# Fitting a two-helix minibinder to a bacterial DUF86 protein

The starting design is a 75-residue minibinder that lays two helices against a largely helical face of its target, a bacterial DUF86 domain-containing protein. All structures and outcomes here come from computed predictions of the interface, with nothing measured.

Target: MPDLEIIEKRIASFIEDLQNLKKYQNVTAEDIKKDKDILWILERGIYLLIQNLLDMLAHIVSADFNEKWDSYSDINEILVKHSMITEEDKMVLNQMAGFRNRLSHEYLSLDTNVLINIINNRLTDFSKFLLIIKNYCNL

Starting binder: NDEDEADDRMTLFMTSLLYEIMVNQGKKVKKRYENGMDPEEAAKEMAEIREKYMGMMAKVKKEYQEFKAKKAAAR

Predicted complex (target, then binder):
Amino acid sequence: MPDLEIIEKRIASFIEDLQNLKKYQNVTAEDIKKDKDILWILERGIYLLIQNLLDMLAHIVSADFNEKWDSYSDINEILVKHSMITEEDKMVLNQMAGFRNRLSHEYLSLDTNVLINIINNRLTDFSKFLLIIKNYCNL
Amino acid sequence: NDEDEADDRMTLFMTSLLYEIMVNQGKKVKKRYENGMDPEEAAKEMAEIREKYMGMMAKVKKEYQEFKAKKAAAR
């Protein structure tokens, strides 16, 4: 049984961060050039969303499946093994983990079009996994 | 239209989930009260939980209404 208080607190933070990012839907590259604070908000917000999501899933794997893991890729494979997610879901989560790693390199400049695409087209991926966690935890 | 319906469902989902979390945390305080927790401490914790999650739900609703207003004005 996962610690539901930990999951609940992470869900609340996740929703807050997701809502803050949704305010930037329809953002353009020109908007970012005019206000570089937007870039910081997008990079930080996306990093925190992915981190919270993966940490909630890692907690579930450790608490309920009693399997050792070294990486988020291991966690995502275990989630498929236990039928909590599909192979397609695993591919999306592995892409998120990879993107989070790229965001953690402070000296790397990401293409702003990648960030714009995530904000405009991929936020529903995060809500989908939140729903999967909610249903698994019977919240 | 489908996009507006999806946004409405997402807002409802988020606020409903925050409400459920608020209820669950309140139940934990109620159990501690039933097991001898000081009544004034229990009332204070219940008020803090309600204020936190009601505030979050109100913020989610407000930001959604602001987003809808900006989208309508852009047309």
């Amino acid at each position: 049984m996962p610690d539901l208080e930990i999951i609940e607190k992470r869900i609340a933070s996740f929703i807050e961060d997701l809502q803050n990012l949704k305010k930037y839907q329809n953002v353009t590259a020109e908007d970012i050039k005019k206000d570089k604070d937007i870039l910081w908000i997008l990079e930080r917000g996306i990093y925190l969303l992915i981190q919270n999501l993966l940490d909630m899933l890692a907690h579930i794997v450790s608490a309920d499946f009693n399997e050792k893991w070294d990486s988020y890729s291991d966690i995502n494979e275990i989630l498929v093994k236990h039928s909590m997610i599909t192979e397609e879901d695993k591919m999306v989560l592995n892409q998120m983990a990879g993107f989070r790693n790229r965001l953690s390199h402070e000296y790397l400049s990401l293409d702003t079009n990648v960030l714009i695409n995530i904000i405009n087209n991929r936020l529903t991926d995060f809500s989908k996994f939140l729903l999967i966690i909610k249903n698994y935890c019977n919240l | 239209n489908d996009e507006d319906e999806a946004d409405d469902r997402m807002t409802l989902f988020m606020t409903s989930l925050l409400y459920e979390i608020m209820v669950n945390q309140g139940k934990k305080v109620k159990k501690r009260y039933e097991n001898g927790m000081d009544p004034e401490e229990a009332a204070k914790e219940m008020a803090e939980i309600r204020e936190k999650y009601m505030g979050m739900m109100a913020k989610v609703k407000k930001e959604y209404q602001e987003f809808k207003a900006k989208k309508a004005a852009a047309r």

The binder's first helix presents a hydrophobic stripe of M10, F13, M14, L17, L18 and I21 to a patch that includes target I11, I15, L130 and L131. Its second helix meets more polar ground, with K59, V60 and E63 facing target E16, Q19 and K23, respectively. Each step mutates the running best, initially this design, and is compared with it.

## The edges of the interface

Step 1 is Y53H, in the second helix, where the tyrosine just grazes target A12. The variant is inferior by the score and is set aside. It cannot be placed on the target with confidence, so there are no reliable contacts to explain the result. The tyrosine may help support the binder's own fold.

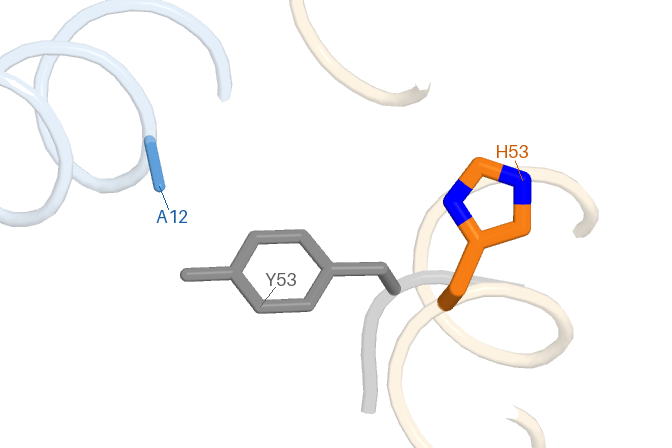
Y53H near target A12, overlaid on the earlier design's pose, with the old side chain in gray, the new one in orange and target residues in blue. These views use one predicted model apiece and draw its polar contacts as dashes; only those that persist from model to model count as bonds in the text.

Step 2 makes K28R in the first helix, replacing a lysine that brushes target E5. This proves far superior by the score and becomes the running best. The arginine rests against target E5 and forms a salt bridge with target E8, while binder Y53 settles onto target A12. Its broad, positively charged tip probably engages this acidic patch more readily than lysine's does.

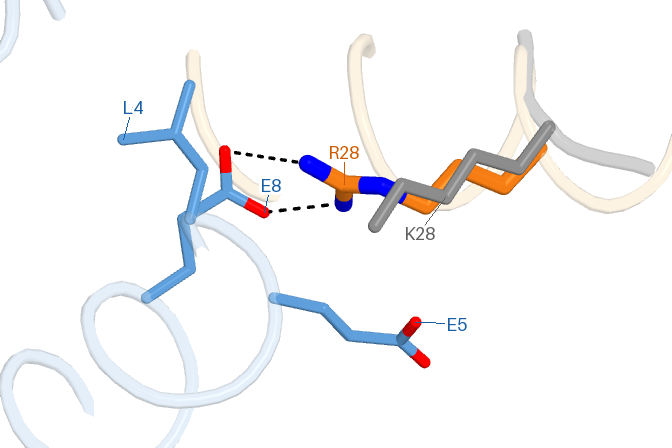
K28R beside target L4, E5 and E8.

Step 3, E63Q, removes the charge from a glutamate that leans on target K23 and forms a salt bridge with it. The score is essentially unchanged, and E63 stays. The glutamine turns to target Q19, hydrogen bonding to both its side chain and its backbone. One polar interaction seems to substitute for another.

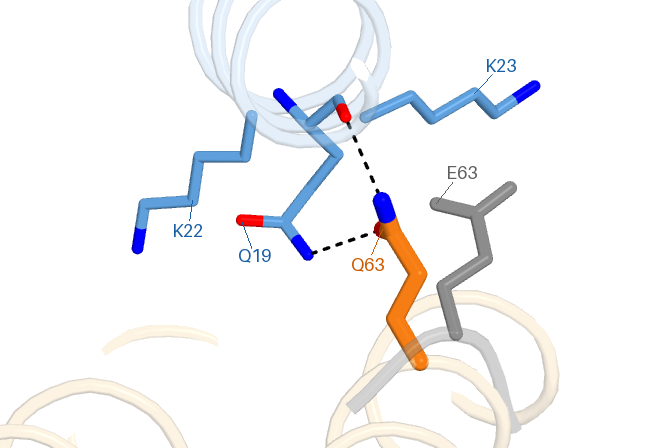
E63Q with target Q19, K22 and K23.

Step 4 tries E20I, at a first-helix glutamate with no consistent partner on the target. The result is superior by the score and is carried forward. Both the isoleucine and binder L17 now touch target L139, and binder K59 gains a hydrogen bond to target N20. A nonpolar side chain likely extends the hydrophobic stripe to a loop leucine that glutamate suits poorly.

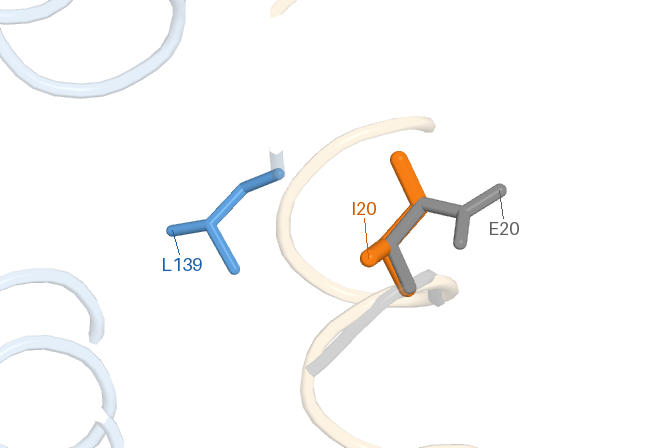
E20I next to target L139.

## The hydrophobic stripe and its polar flank

Step 5 combines F13L+L17W. Binder F13 lies against target L130, L131 and K134, while binder L17 sits among target I11, L130, K134 and L139. By the score, the pair is far inferior, and neither mutation is kept. The leucine at 13 only skims target L131. The tryptophan reaches target I15 and L131 but gives up I11 and L139. Lost packing at one position, excess bulk at the other, or both could be responsible.

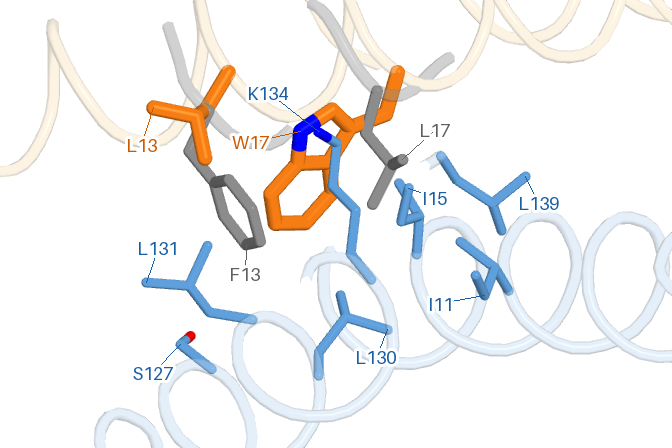
F13L+L17W among target I11, I15, L130, L131, K134 and L139.

In step 6, V60I enlarges a second-helix valine that rests on target Q19. This variant is superior by the score and takes over as the running best. The isoleucine keeps the same partner, and binder L17 picks up target I15. The extra carbon may fill space alongside the glutamine and subtly improve how the helices sit.

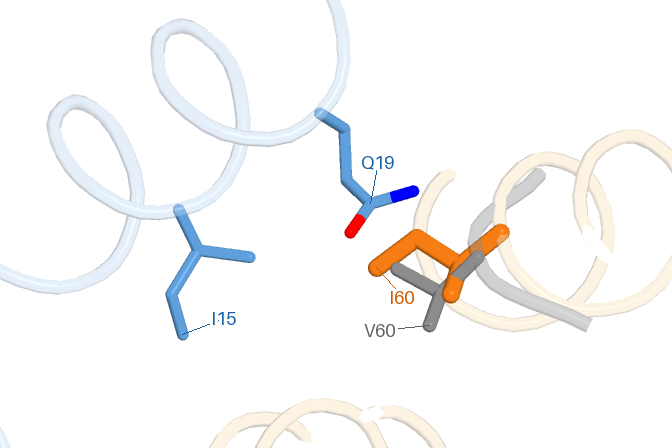
V60I with target I15 and Q19.

Step 7 makes F13I, changing the ring that covers target L130, L131 and K134. It comes out about level by the score, so the running best is unchanged. The isoleucine holds both leucines but loses the lysine, while binder M10 gains target L123 and T124. These shifts may offset each other, and an aromatic ring appears dispensable here.

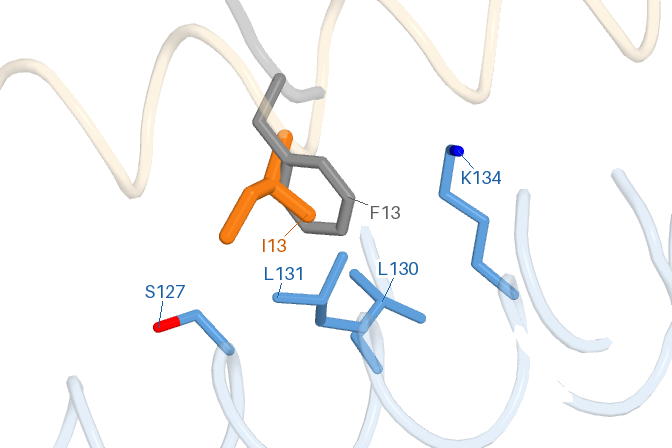
F13I facing target S127, L130, L131 and K134.

Step 8, E63D, shortens the acid that pairs with target K23. The score hardly moves, and the mutation is not retained. The aspartate makes only glancing contact with that lysine, suggesting that the salt bridge contributes little. Charge pairs at an interface's edge often have to compete with water.

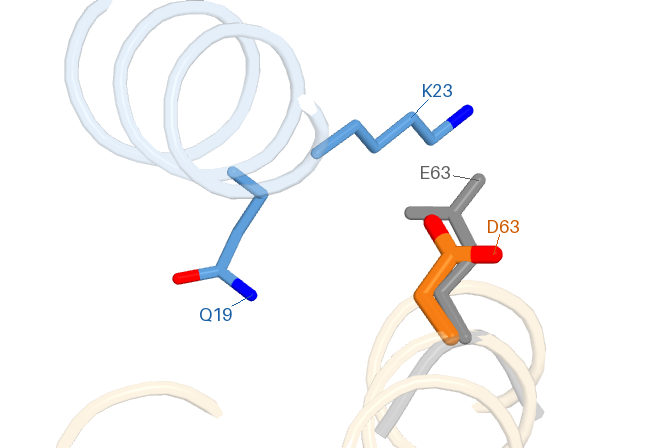
E63D near target Q19 and K23.

Step 9 is L18I, at a binder leucine lying over target A12 and I15. The two versions are comparable by the score, and leucine stays. Isoleucine touches the same residues, although binder Y53 loses its contact with target A12. Either branching pattern apparently covers this patch adequately.

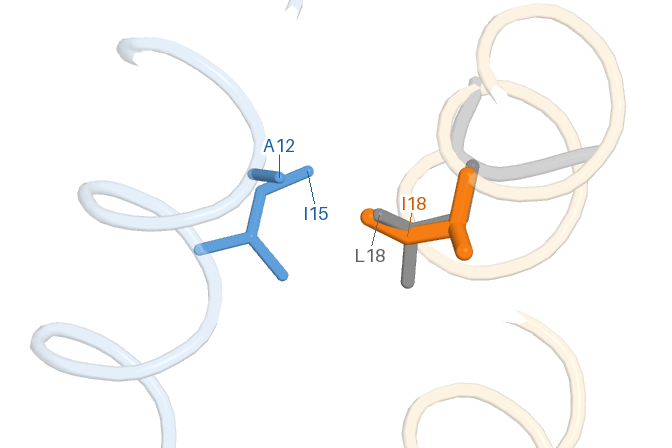
Binder L18I against target A12 and I15.

Step 10 pairs F13I+Y64N. The phenylalanine contacts target L130, L131 and K134, whereas the tyrosine, in the second helix, has no lasting contact with the target. Together the mutations are superior by the score, and both enter the running best.

Binder I13 sits on the two target leucines, and N64 lightly touches target Q19 and K22. Binder M10 adds target L18, L123 and T124, while binder M14 and Y53 let go of target Q19 and A12, respectively. Since F13I alone is neutral on the same background, the gain likely comes from Y64N or from the combination. The asparagine's faint contacts do not explain it.

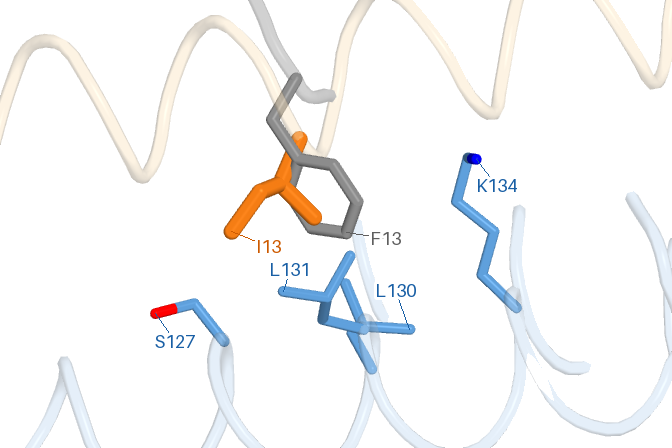
The F13I mutation of this pair, with target S127, L130, L131 and K134.

Step 11 tests E63H, where the glutamate now has a hydrogen bond to target Q19 as well as its salt bridge to target K23. The outcome is a near tie by the score, leaving E63 in place. Histidine lies against target Q19, K22 and K23, while binder F67 loses both of those lysines. The two binder positions may simply be trading the same surface.

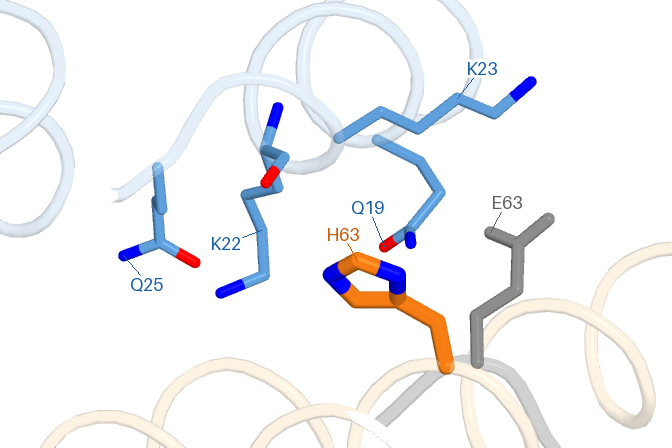
E63H among target Q19, K22, K23 and Q25.

Step 12 introduces I21K+E63L. The isoleucine nestles against target E8 and I11, and the glutamate makes its polar links to target Q19 and K23. This combination is far inferior by the score and is dropped. The prediction yields no dependable placement for the binder. Because position 63 tolerates three other replacements, suspicion falls on putting a charged lysine into the hydrophobic stripe, though neither mutation is tested alone.

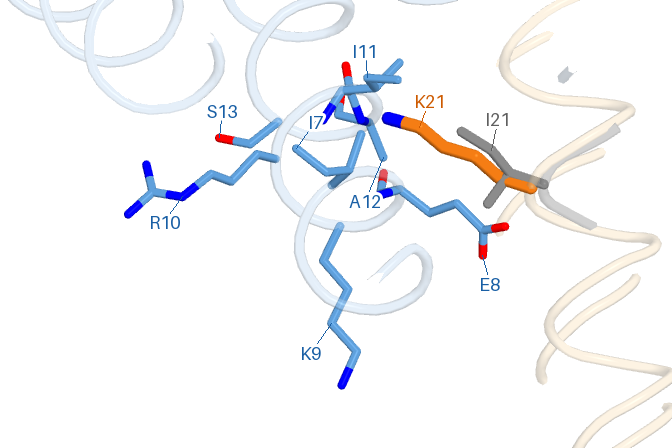
I21K overlaid on the earlier design's pose, with nearby target residues including E8, I11 and A12.

Step 13 makes I21V+F67Y, changing the same isoleucine over target E8 and I11 along with a phenylalanine that lies across target K22 and K23. By the score there is little difference, and neither is adopted. Valine keeps target E8 but loses I11, and tyrosine shifts to target Q25. A smaller nonpolar residue thus seems acceptable at 21, although opposing effects of the two mutations could be cancelling.

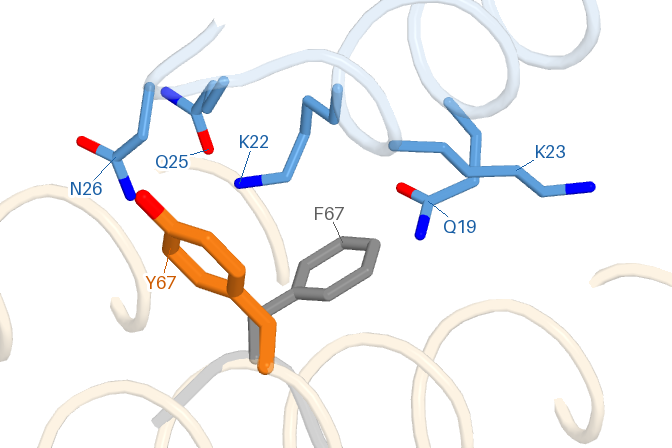
F67Y with target Q19, K22, K23, Q25 and N26.

Step 14, L17Y, replaces the leucine surrounded by target I11, I15, L130, K134 and L139. The variant is far inferior by the score, so leucine remains. Tyrosine retains all those neighbors except target I15, a modest change for so large a drop. Its rigid ring and polar hydroxyl probably fit this mostly aliphatic pocket poorly. Trouble with large rings would also be consistent with the tryptophan variant in step 5.

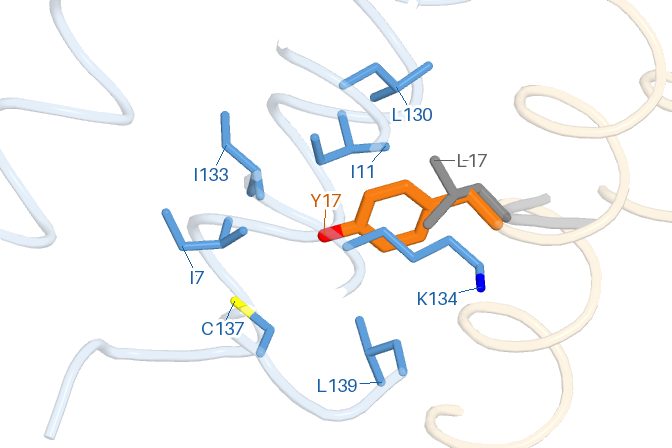
L17Y amid target I7, I11, L130, I133, K134, C137 and L139.

## The rim near the binder's termini

Step 15 is A6V, early in the first helix, where alanine only just reaches target T124. The score holds steady, and the running best stands. Valine's contact with the threonine is similarly faint, so the added bulk probably buries little new surface.

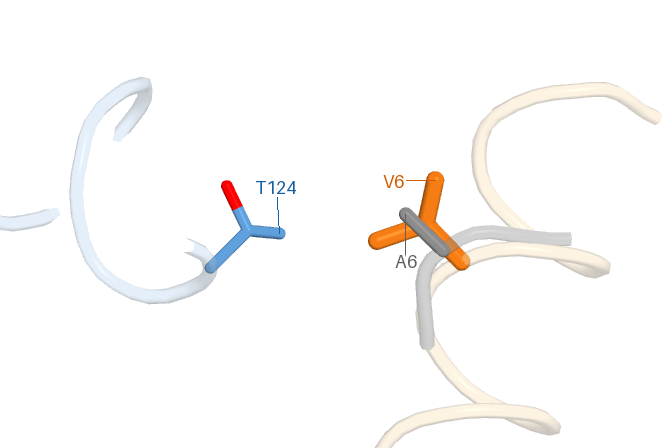
A6V beside target T124.

In step 16, F67M exchanges the ring resting on target K22 and K23 for a flexible chain. It is neither superior nor inferior by the score, and F67 is retained. Methionine contacts both lysines too, which suggests that their hydrocarbon stems accept more than one kind of nonpolar cover.

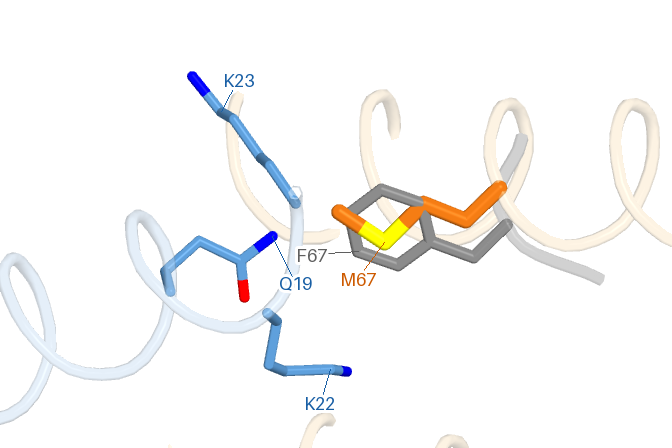
F67M near target Q19, K22 and K23.

Step 17, A6L, puts a longer side chain in place of the alanine that skims target T124. The variant is on a par with the running best by the score and is not kept. Leucine does make fuller contact with the threonine, and binder M56 gains target E16. Extra contact at this rim apparently counts for little.

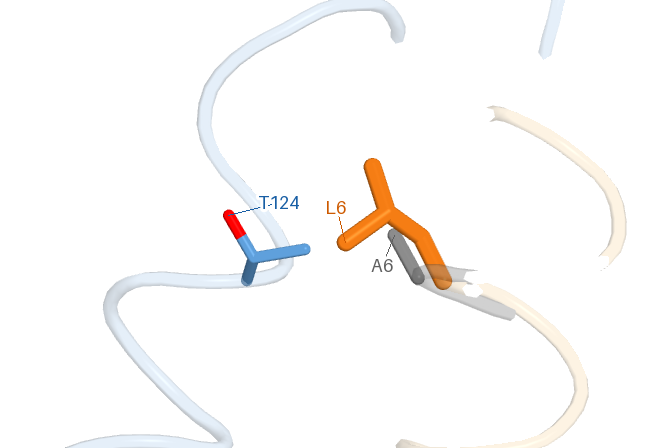
A6L beside target T124.

## What this target wants from a binder

The overall best is the design from step 10, carrying F13I+E20I+K28R+V60I+Y64N. It is far superior to the start by the score, and its interface is predicted with confidence.

Final binder: NDEDEADDRMTLIMTSLLYIIMVNQGKRVKKRYENGMDPEEAAKEMAEIREKYMGMMAKIKKENQEFKAKKAAAR

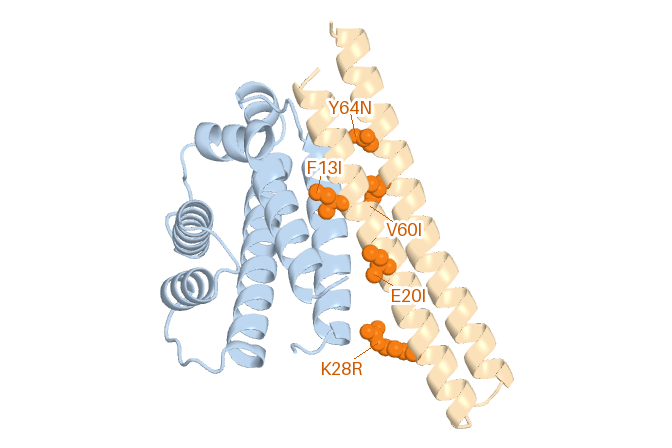
The final complex, with the target in pale blue, the binder in pale orange and side chains that differ from the start as orange spheres.

The predictions favor a continuous nonpolar stripe along binder positions 10, 13, 14, 17, 18 and 21, extended by isoleucine at 20 toward target L139. Leucine is the preferred residue among those tried at 17. Position 13 accepts phenylalanine or isoleucine, and 18 accepts leucine or isoleucine.

Around that stripe, they favor arginine at 28 facing target E5 and E8, isoleucine at 60 against target Q19, and asparagine at 64 in combination with isoleucine at 13. Other rim positions look permissive, with several polar residues serving at 63 and different nonpolar ones at 6 and 67.

The predictions argue against large aromatic residues at 17 and histidine in place of binder Y53. Lysine at 21 is also best avoided, though that evidence comes from a paired mutation.